# Designing an antibody Fv against a TfoX C-terminal domain

A mostly helical patch on this TfoX C-terminal domain-containing protein poses a mixed chemical problem. Acidic and basic side chains lie among leucines, a histidine and a proline, so a binder must cover nonpolar surface while finding partners for the polar groups it shields from water.

Target sequence: MNSKRKLPTLSKRRKTLLNSPKNSGTEKFLSELSDLPNVGKVLERNLRQAGIETPEQLKRAGAKEAFLRIRLHADPDACLHMLYGIQGAIDGVPDKLLPDDIRQQLKAFYKTL

Starting Fv: VH: QVQLVQSGAEVKKPGASVKVSCKASGYTFTDFPINWMRQAPGQGLEWMGWINPYSAKTTYADKFQGRVTFTLDTSISTAYMELSRLRSDDTAVYYCARDALDRRILFNFIGIWGQGTLVTVSS VL: DVVMTQSPLSLPVTLGQPASISCRSSQSLLFFGGINVVHWYLQKPGQSPQLLIYLASNRASGVPDRFSGSGSGTDFTLKISRVEAEDVGVYYCMQGLHFPRTFGQGTKLEIK

Structure prediction before any mutation:
Amino acid sequence: MNSKRKLPTLSKRRKTLLNSPKNSGTEKFLSELSDLPNVGKVLERNLRQAGIETPEQLKRAGAKEAFLRIRLHADPDACLHMLYGIQGAIDGVPDKLLPDDIRQQLKAFYKTL
Amino acid sequence: QVQLVQSGAEVKKPGASVKVSCKASGYTFTDFPINWMRQAPGQGLEWMGWINPYSAKTTYADKFQGRVTFTLDTSISTAYMELSRLRSDDTAVYYCARDALDRRILFNFIGIWGQGTLVTVSS
Amino acid sequence: DVVMTQSPLSLPVTLGQPASISCRSSQSLLFFGGINVVHWYLQKPGQSPQLLIYLASNRASGVPDRFSGSGSGTDFTLKISRVEAEDVGVYYCMQGLHFPRTFGQGTKLEIK
């Protein structure tokens, strides 16, 4: 959790490289939730309060589970935009760049809640 | 170590309000939600809602919506529950309780309870 | 609201004998990863409730291993392998998956 020493501008370049096809084992080097796209102070806090403390844990849980954990433990009013943010964090893309089919699947899931 | 200490017993008339305090110690107050429950004499437990001390977000059980308010004073690590327009059937022991976390499972559950506060509502 | 139904409501037990308490929910309490969101509390006479078992089968810190929990989905059981005098009180199950969170009616355990 205290791997902030690799956060300079160079760390941001490493995050981009880690999302390439060649980086299947590099997930071990993303040690903080704040290293993920879309994860600001609010989302990081919600994830931690929901028992998700690392990128590995988030990826293992998946966006739907993580979102439900947030609604249960941190913010019962968490909205669809946050669900998109979580999926983007997992996929390594800004939420605005999620593919339309993924957004539709998440929206359908959200409407069942 | 972790403790929730509640304010003392109260006697109120119908139509009044009551405010119960819950002072936390032994942990970082903003890290865990506070739940509120009540128990009428000789009866079971009823969940009233909870508050997230970091964001001040609240959830109230529908039965209490419009009559109960949860608030905080983070400077003294204290949560408050205020119940208004009291009726005789609001006579109960009121409890605060903190969530706990199993770090292996990474899931919250209600763990540590305060000692309870008896509120008696009588004419 | 999710209804939690306990059985029995009154449980007289001979000291040293086993005891079993059932809790049934009106909706599934199964969450992702096989997690069943049901907890058991003991309220000893004159005391606030205390956690015994969380997430169906996990003993809370300091709880003796004669207490165990099991079950999945809608049916859950608390077992005490050998009842001791200190086990007297009211046992509650509680579901934490659905809002509002709801408790069972309570099971009063007494020594015969």

HC and LC mark the binder's heavy and light chains, and residues without either label belong to the target. Numbering is sequential along each chain. All structures and binding outcomes here are computed predictions, not measurements. Each variant is built from and compared with the reference, the best design so far.

## Heavy-chain contacts around R45 and Q57

Q: What does HC Y54D do to the strength of the complex?

A: It is predicted to weaken it. The CDR-H2 tyrosine rests against the target's helical R45. Aspartate keeps that contact and adds a salt bridge, while HC N108 loses its hydrogen bond to the Q49 backbone. The new charge pair may not repay the loss of a broad aromatic surface. The starting design remains the reference.

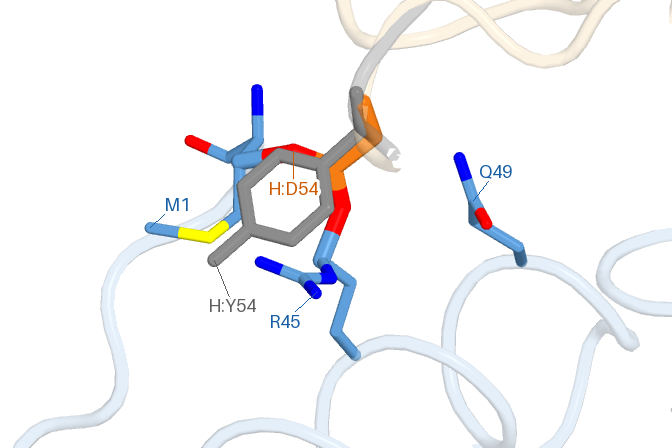
HC Y54D near R45 and Q49, with the old side chain gray, the new one orange and target residues blue. Only one of the repeated predictions is pictured each time, with dashes for its possible hydrogen bonds; the text counts only contacts that most of the models share.

Q: Does binding rise after HC L106Q?

A: Yes, predicted binding rises. The CDR-H3 leucine lies against G51 and Q57. Glutamine hydrogen-bonds to the G51 backbone and to Q57, and keeps the bond from its own backbone to R69. An amide seems to suit these polar neighbors, even though HC N108 again loses its bond to Q49. This variant becomes the reference.

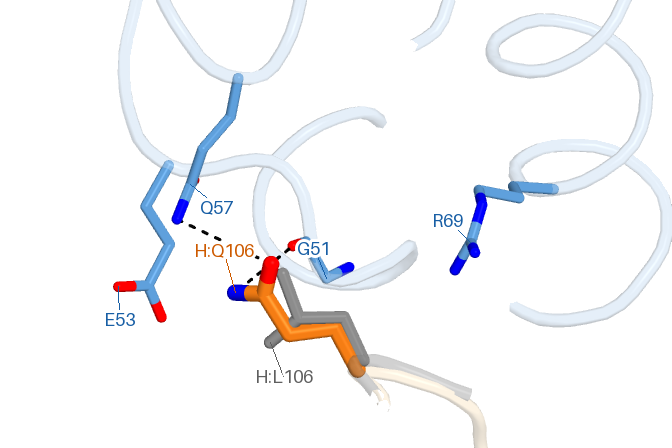
HC L106Q with target residues G51, E53, Q57 and R69.

Q: Does binding get worse or better with HC Y54F?

A: Most likely neither, according to the prediction. The ring still meets R45 and, in a shifted pose, reaches V42. HC N108 regains its bond to Q49, while HC Q106 stops resting against G51. The tyrosine hydroxyl appears dispensable, and the reference is unchanged.

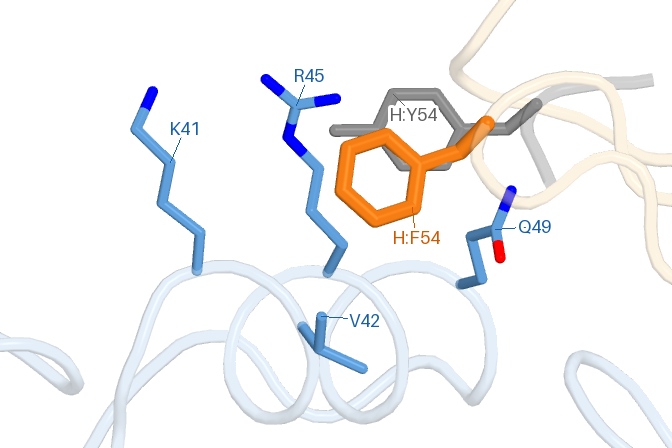
HC Y54F with target residues K41, V42, R45 and Q49.

## The helices bearing R45 and E65

Q: What do HC Y54F, HC I105L and LC G33K together do to the strength of the complex?

A: Nothing notable is predicted. HC F54 stays against R45. In CDR-H3, HC L105 makes a backbone hydrogen bond to R69, which isoleucine only grazes. In CDR-L1, lysine replaces a glycine with no lasting contact, forming a salt bridge with E65 and a hydrogen bond to the R60 backbone.

HC N108 regains its Q49 bond, but LC F31 loses L72. Gains and costs may cancel, and the variant is set aside.

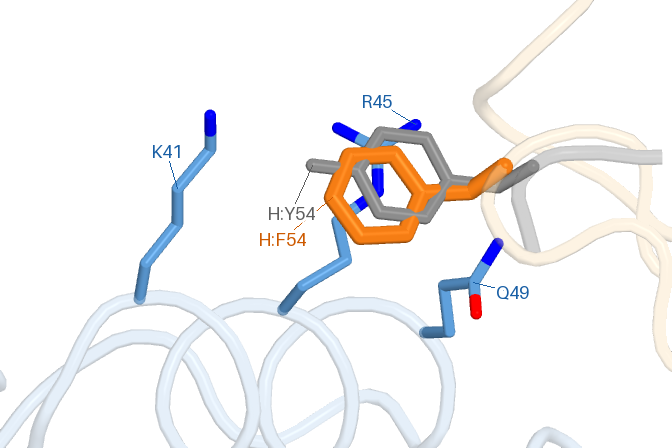
HC Y54F with target residues K41, R45 and Q49.

Q: Does binding rise after HC T28S, HC Y54F and LC G33N?

A: Yes, it is computed to rise. HC position 28, in CDR-H1, makes no stable contact before or after, and HC F54 retains R45. LC N33 now lies against E65 and hydrogen-bonds to it. Elsewhere, HC R103 settles against E53 and HC N108 regains Q49, while packing of HC Q106 against G51 and LC F31 against L72 is lost.

The E65 bond is a plausible cause, but this variant cannot apportion credit. All three changes enter the reference.

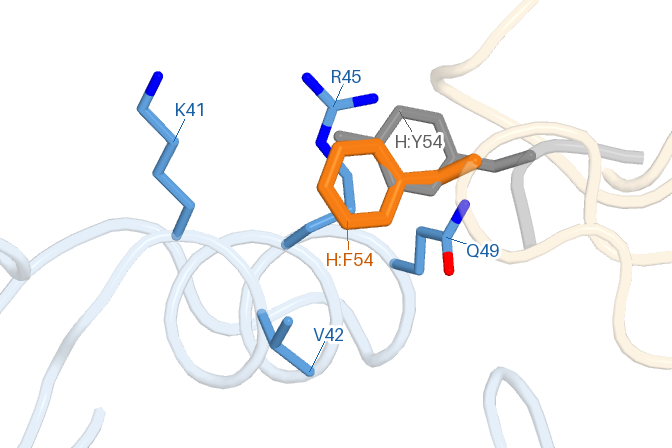
HC Y54F beside target residues K41, V42, R45 and Q49.

## CDR-H2 and the surface around A74

Q: Can you tell whether binding gets worse or better with HC N52Q?

A: Worse, the model suggests. The CDR-H2 asparagine links Q49 and the A74 backbone through hydrogen bonds. Glutamine, one carbon longer, bonds to the H73 and A74 backbones and leans on A74, but gives up Q49. The shorter amide probably fits better between these two target segments, and the reference keeps it.

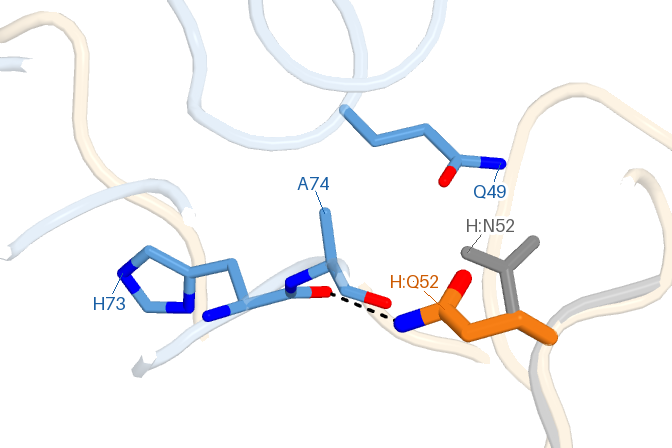
HC N52Q with target residues Q49, H73 and A74.

Q: What do HC N52F, HC F54Q and LC N33Y do to the strength of the complex?

A: They are predicted to weaken it greatly. HC F52 presses against H73 and A74 but cannot make asparagine's hydrogen bonds. HC Q54 still touches R45, and LC Y33 preserves the E65 contacts. The pose shifts, and despite some new contacts, the HC D31 salt bridge with R45 and the HC T30 backbone bond to Q49 disappear.

Bulk at HC position 52 could be responsible, although no change is isolated here. The reference stands.

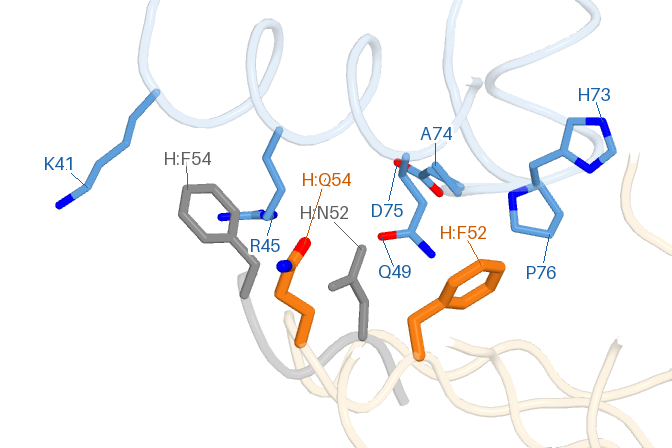
HC N52F and HC F54Q with target residues including R45, Q49, H73 and A74.

Q: Does binding rise after HC P33M, HC N52F and HC K57Y?

A: No, predicted binding falls sharply. In the reference, HC P33 of CDR-H1 skims Q49 and H73, HC N52 links Q49 to A74, and HC K57 of CDR-H2 forms a salt bridge with D75. The variant cannot be placed reliably on the target, so its contacts are unknown. Losing polar partners while adding bulk may spoil the fit. None of these changes is kept.

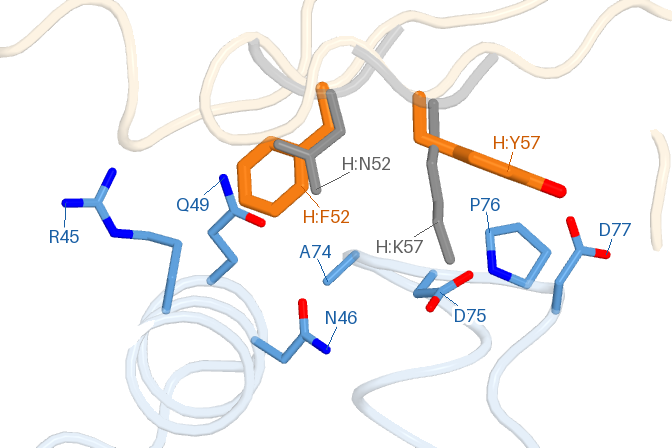
HC K57Y and HC N52F, laid onto the reference's pose, with target residues including Q49, A74, D75 and D77.

## Around L72 and Q49

Q: Is binding worse or better with LC L97I?

A: Most likely neither, in the model. Both isomers only brush L72 from CDR-L3, although LC F31 regains contact with that residue. Moving a branch on such a peripheral side chain seems to matter little, and leucine stays.

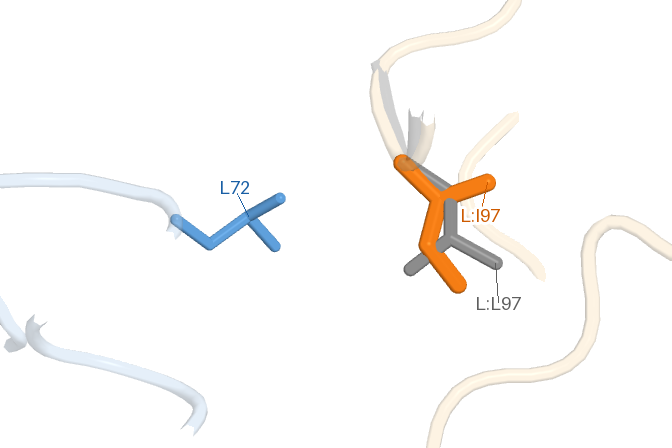
LC L97I with target residue L72.

Q: What does HC F32M do to the strength of the complex?

A: Its computed strength is about the same. Either side chain at this CDR-H1 position hardly reaches Q49, so there is probably little to gain or lose. The reference retains phenylalanine.

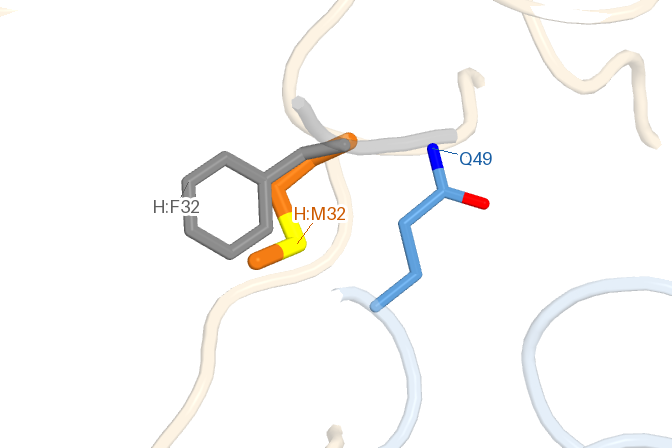
HC F32M with target residue Q49.

Q: Does binding rise after LC F99E?

A: No, it is expected to fall. The CDR-L3 phenylalanine covers L72 and P76, where a target helix gives way to a loop. Glutamate finds no stable partner, and its charge is presumably a poor match for this nonpolar patch. HC K57 gains a salt bridge with D77, but the variant is dropped.

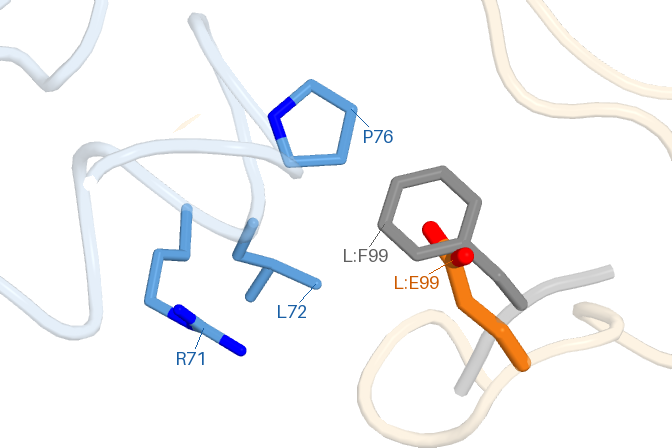
LC F99E with target residues R71, L72 and P76.

Q: Does binding get worse or better with LC F99I?

A: Worse, by prediction. Isoleucine is nonpolar, yet it too loses L72 and P76. Together, the two replacements suggest that this patch needs the ring's reach and shape as well as its hydrophobicity. LC F99 stays.

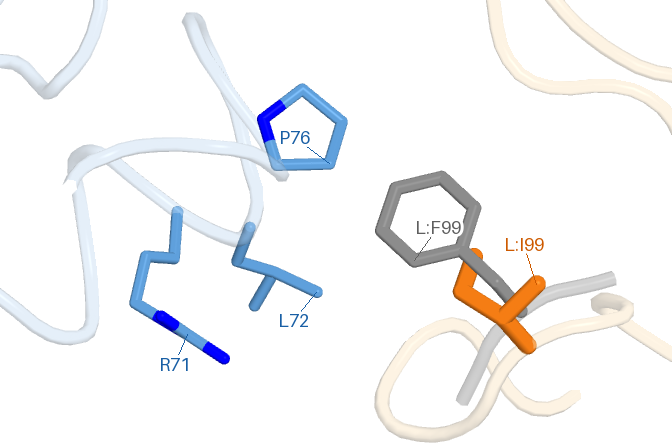
LC F99I with target residues R71, L72 and P76.

## The helix carrying E65 and H73

Q: What does LC N33G do to the strength of the complex?

A: It weakens the modelled complex. Returning to glycine removes this position's hydrogen bond and packing with E65. LC F32 also loses K64 and HC R103 its packing with E53, while HC Q106 and LC F31 regain contacts. This reversal isolates one of the three changes adopted together and supports a contribution from LC N33, which remains in the reference.

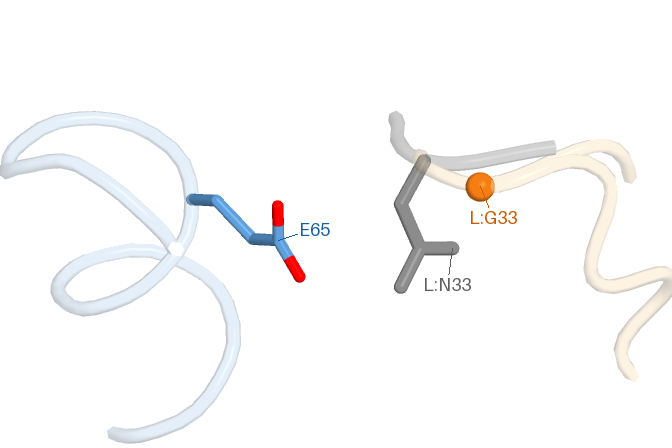
LC N33G with target residue E65.

Q: Does binding rise after HC D99F?

A: Yes, the model predicts that it rises. The CDR-H3 aspartate scarcely meets H73, whereas phenylalanine sits against it. HC W50 also gains contact with L72, HC F54 with K41, and HC F107 with R69. A ring probably covers the histidine better and avoids the cost of shielding a charge from water. This variant becomes the reference.

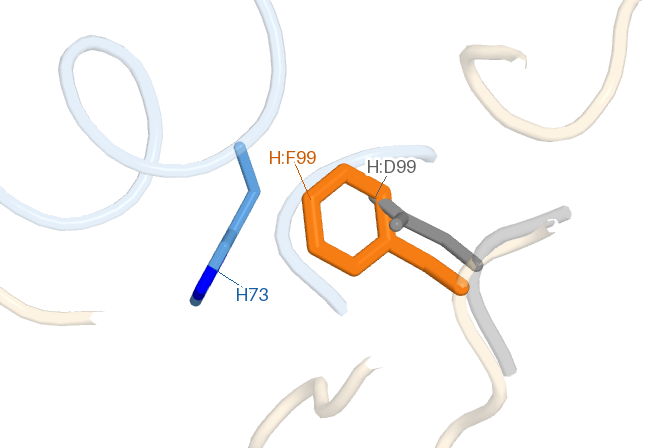
HC D99F with target residue H73.

Q: Can you tell whether binding gets worse or better with HC F99Y?

A: Most likely neither, as computed. Tyrosine keeps the H73 contact, suggesting that either ring serves. HC W50 and LC F99 lose L72, and LC F31 loses E65; the contacts do not explain why this costs so little. The reference keeps phenylalanine.

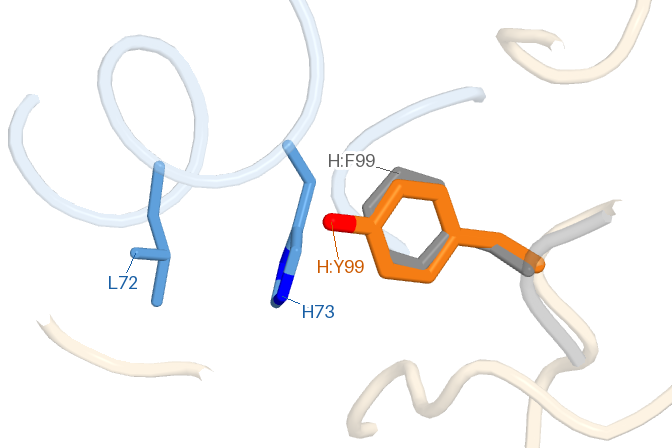
HC F99Y with target residues L72 and H73.

## The whole interface

The best design carries HC T28S, HC Y54F, HC D99F, HC L106Q and LC G33N. It is predicted to bind far better than the start, with a confidently modelled interface.

Final Fv: VH: QVQLVQSGAEVKKPGASVKVSCKASGYSFTDFPINWMRQAPGQGLEWMGWINPFSAKTTYADKFQGRVTFTLDTSISTAYMELSRLRSDDTAVYYCARFALDRRIQFNFIGIWGQGTLVTVSS VL: DVVMTQSPLSLPVTLGQPASISCRSSQSLLFFNGINVVHWYLQKPGQSPQLLIYLASNRASGVPDRFSGSGSGTDFTLKISRVEAEDVGVYYCMQGLHFPRTFGQGTKLEIK

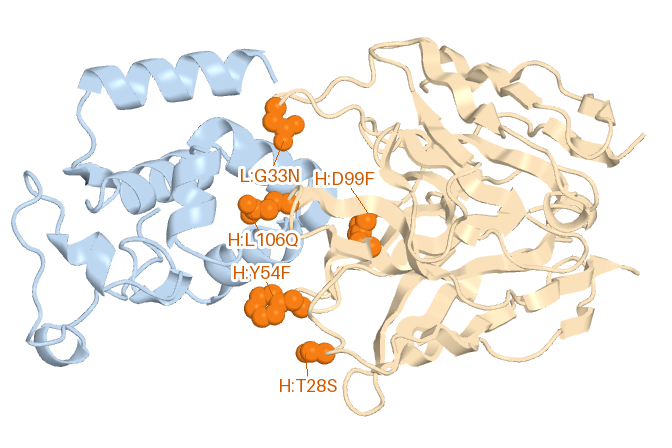
The final complex, with the target pale blue, the binder pale orange and side chains that differ from the start as orange spheres.

The predictions favor aromatic rings over the target's L72, H73 and P76: phenylalanine at LC position 99, and phenylalanine or tyrosine at HC position 99. Either ring also suits HC position 54, against R45. At polar sites they favor neutral amides of suitable length, with HC N52 linking Q49 and A74, HC Q106 meeting Q57, and LC N33 meeting E65.

Around these, HC W50, HC F107, LC F31 and LC F32 supply packing, while HC D31, HC K57 and HC R103 form salt bridges, although none is varied alone. The predictions argue against acids at HC position 54 or either chain's position 99, isoleucine at LC position 99, glycine at LC position 33, and larger side chains at HC position 52.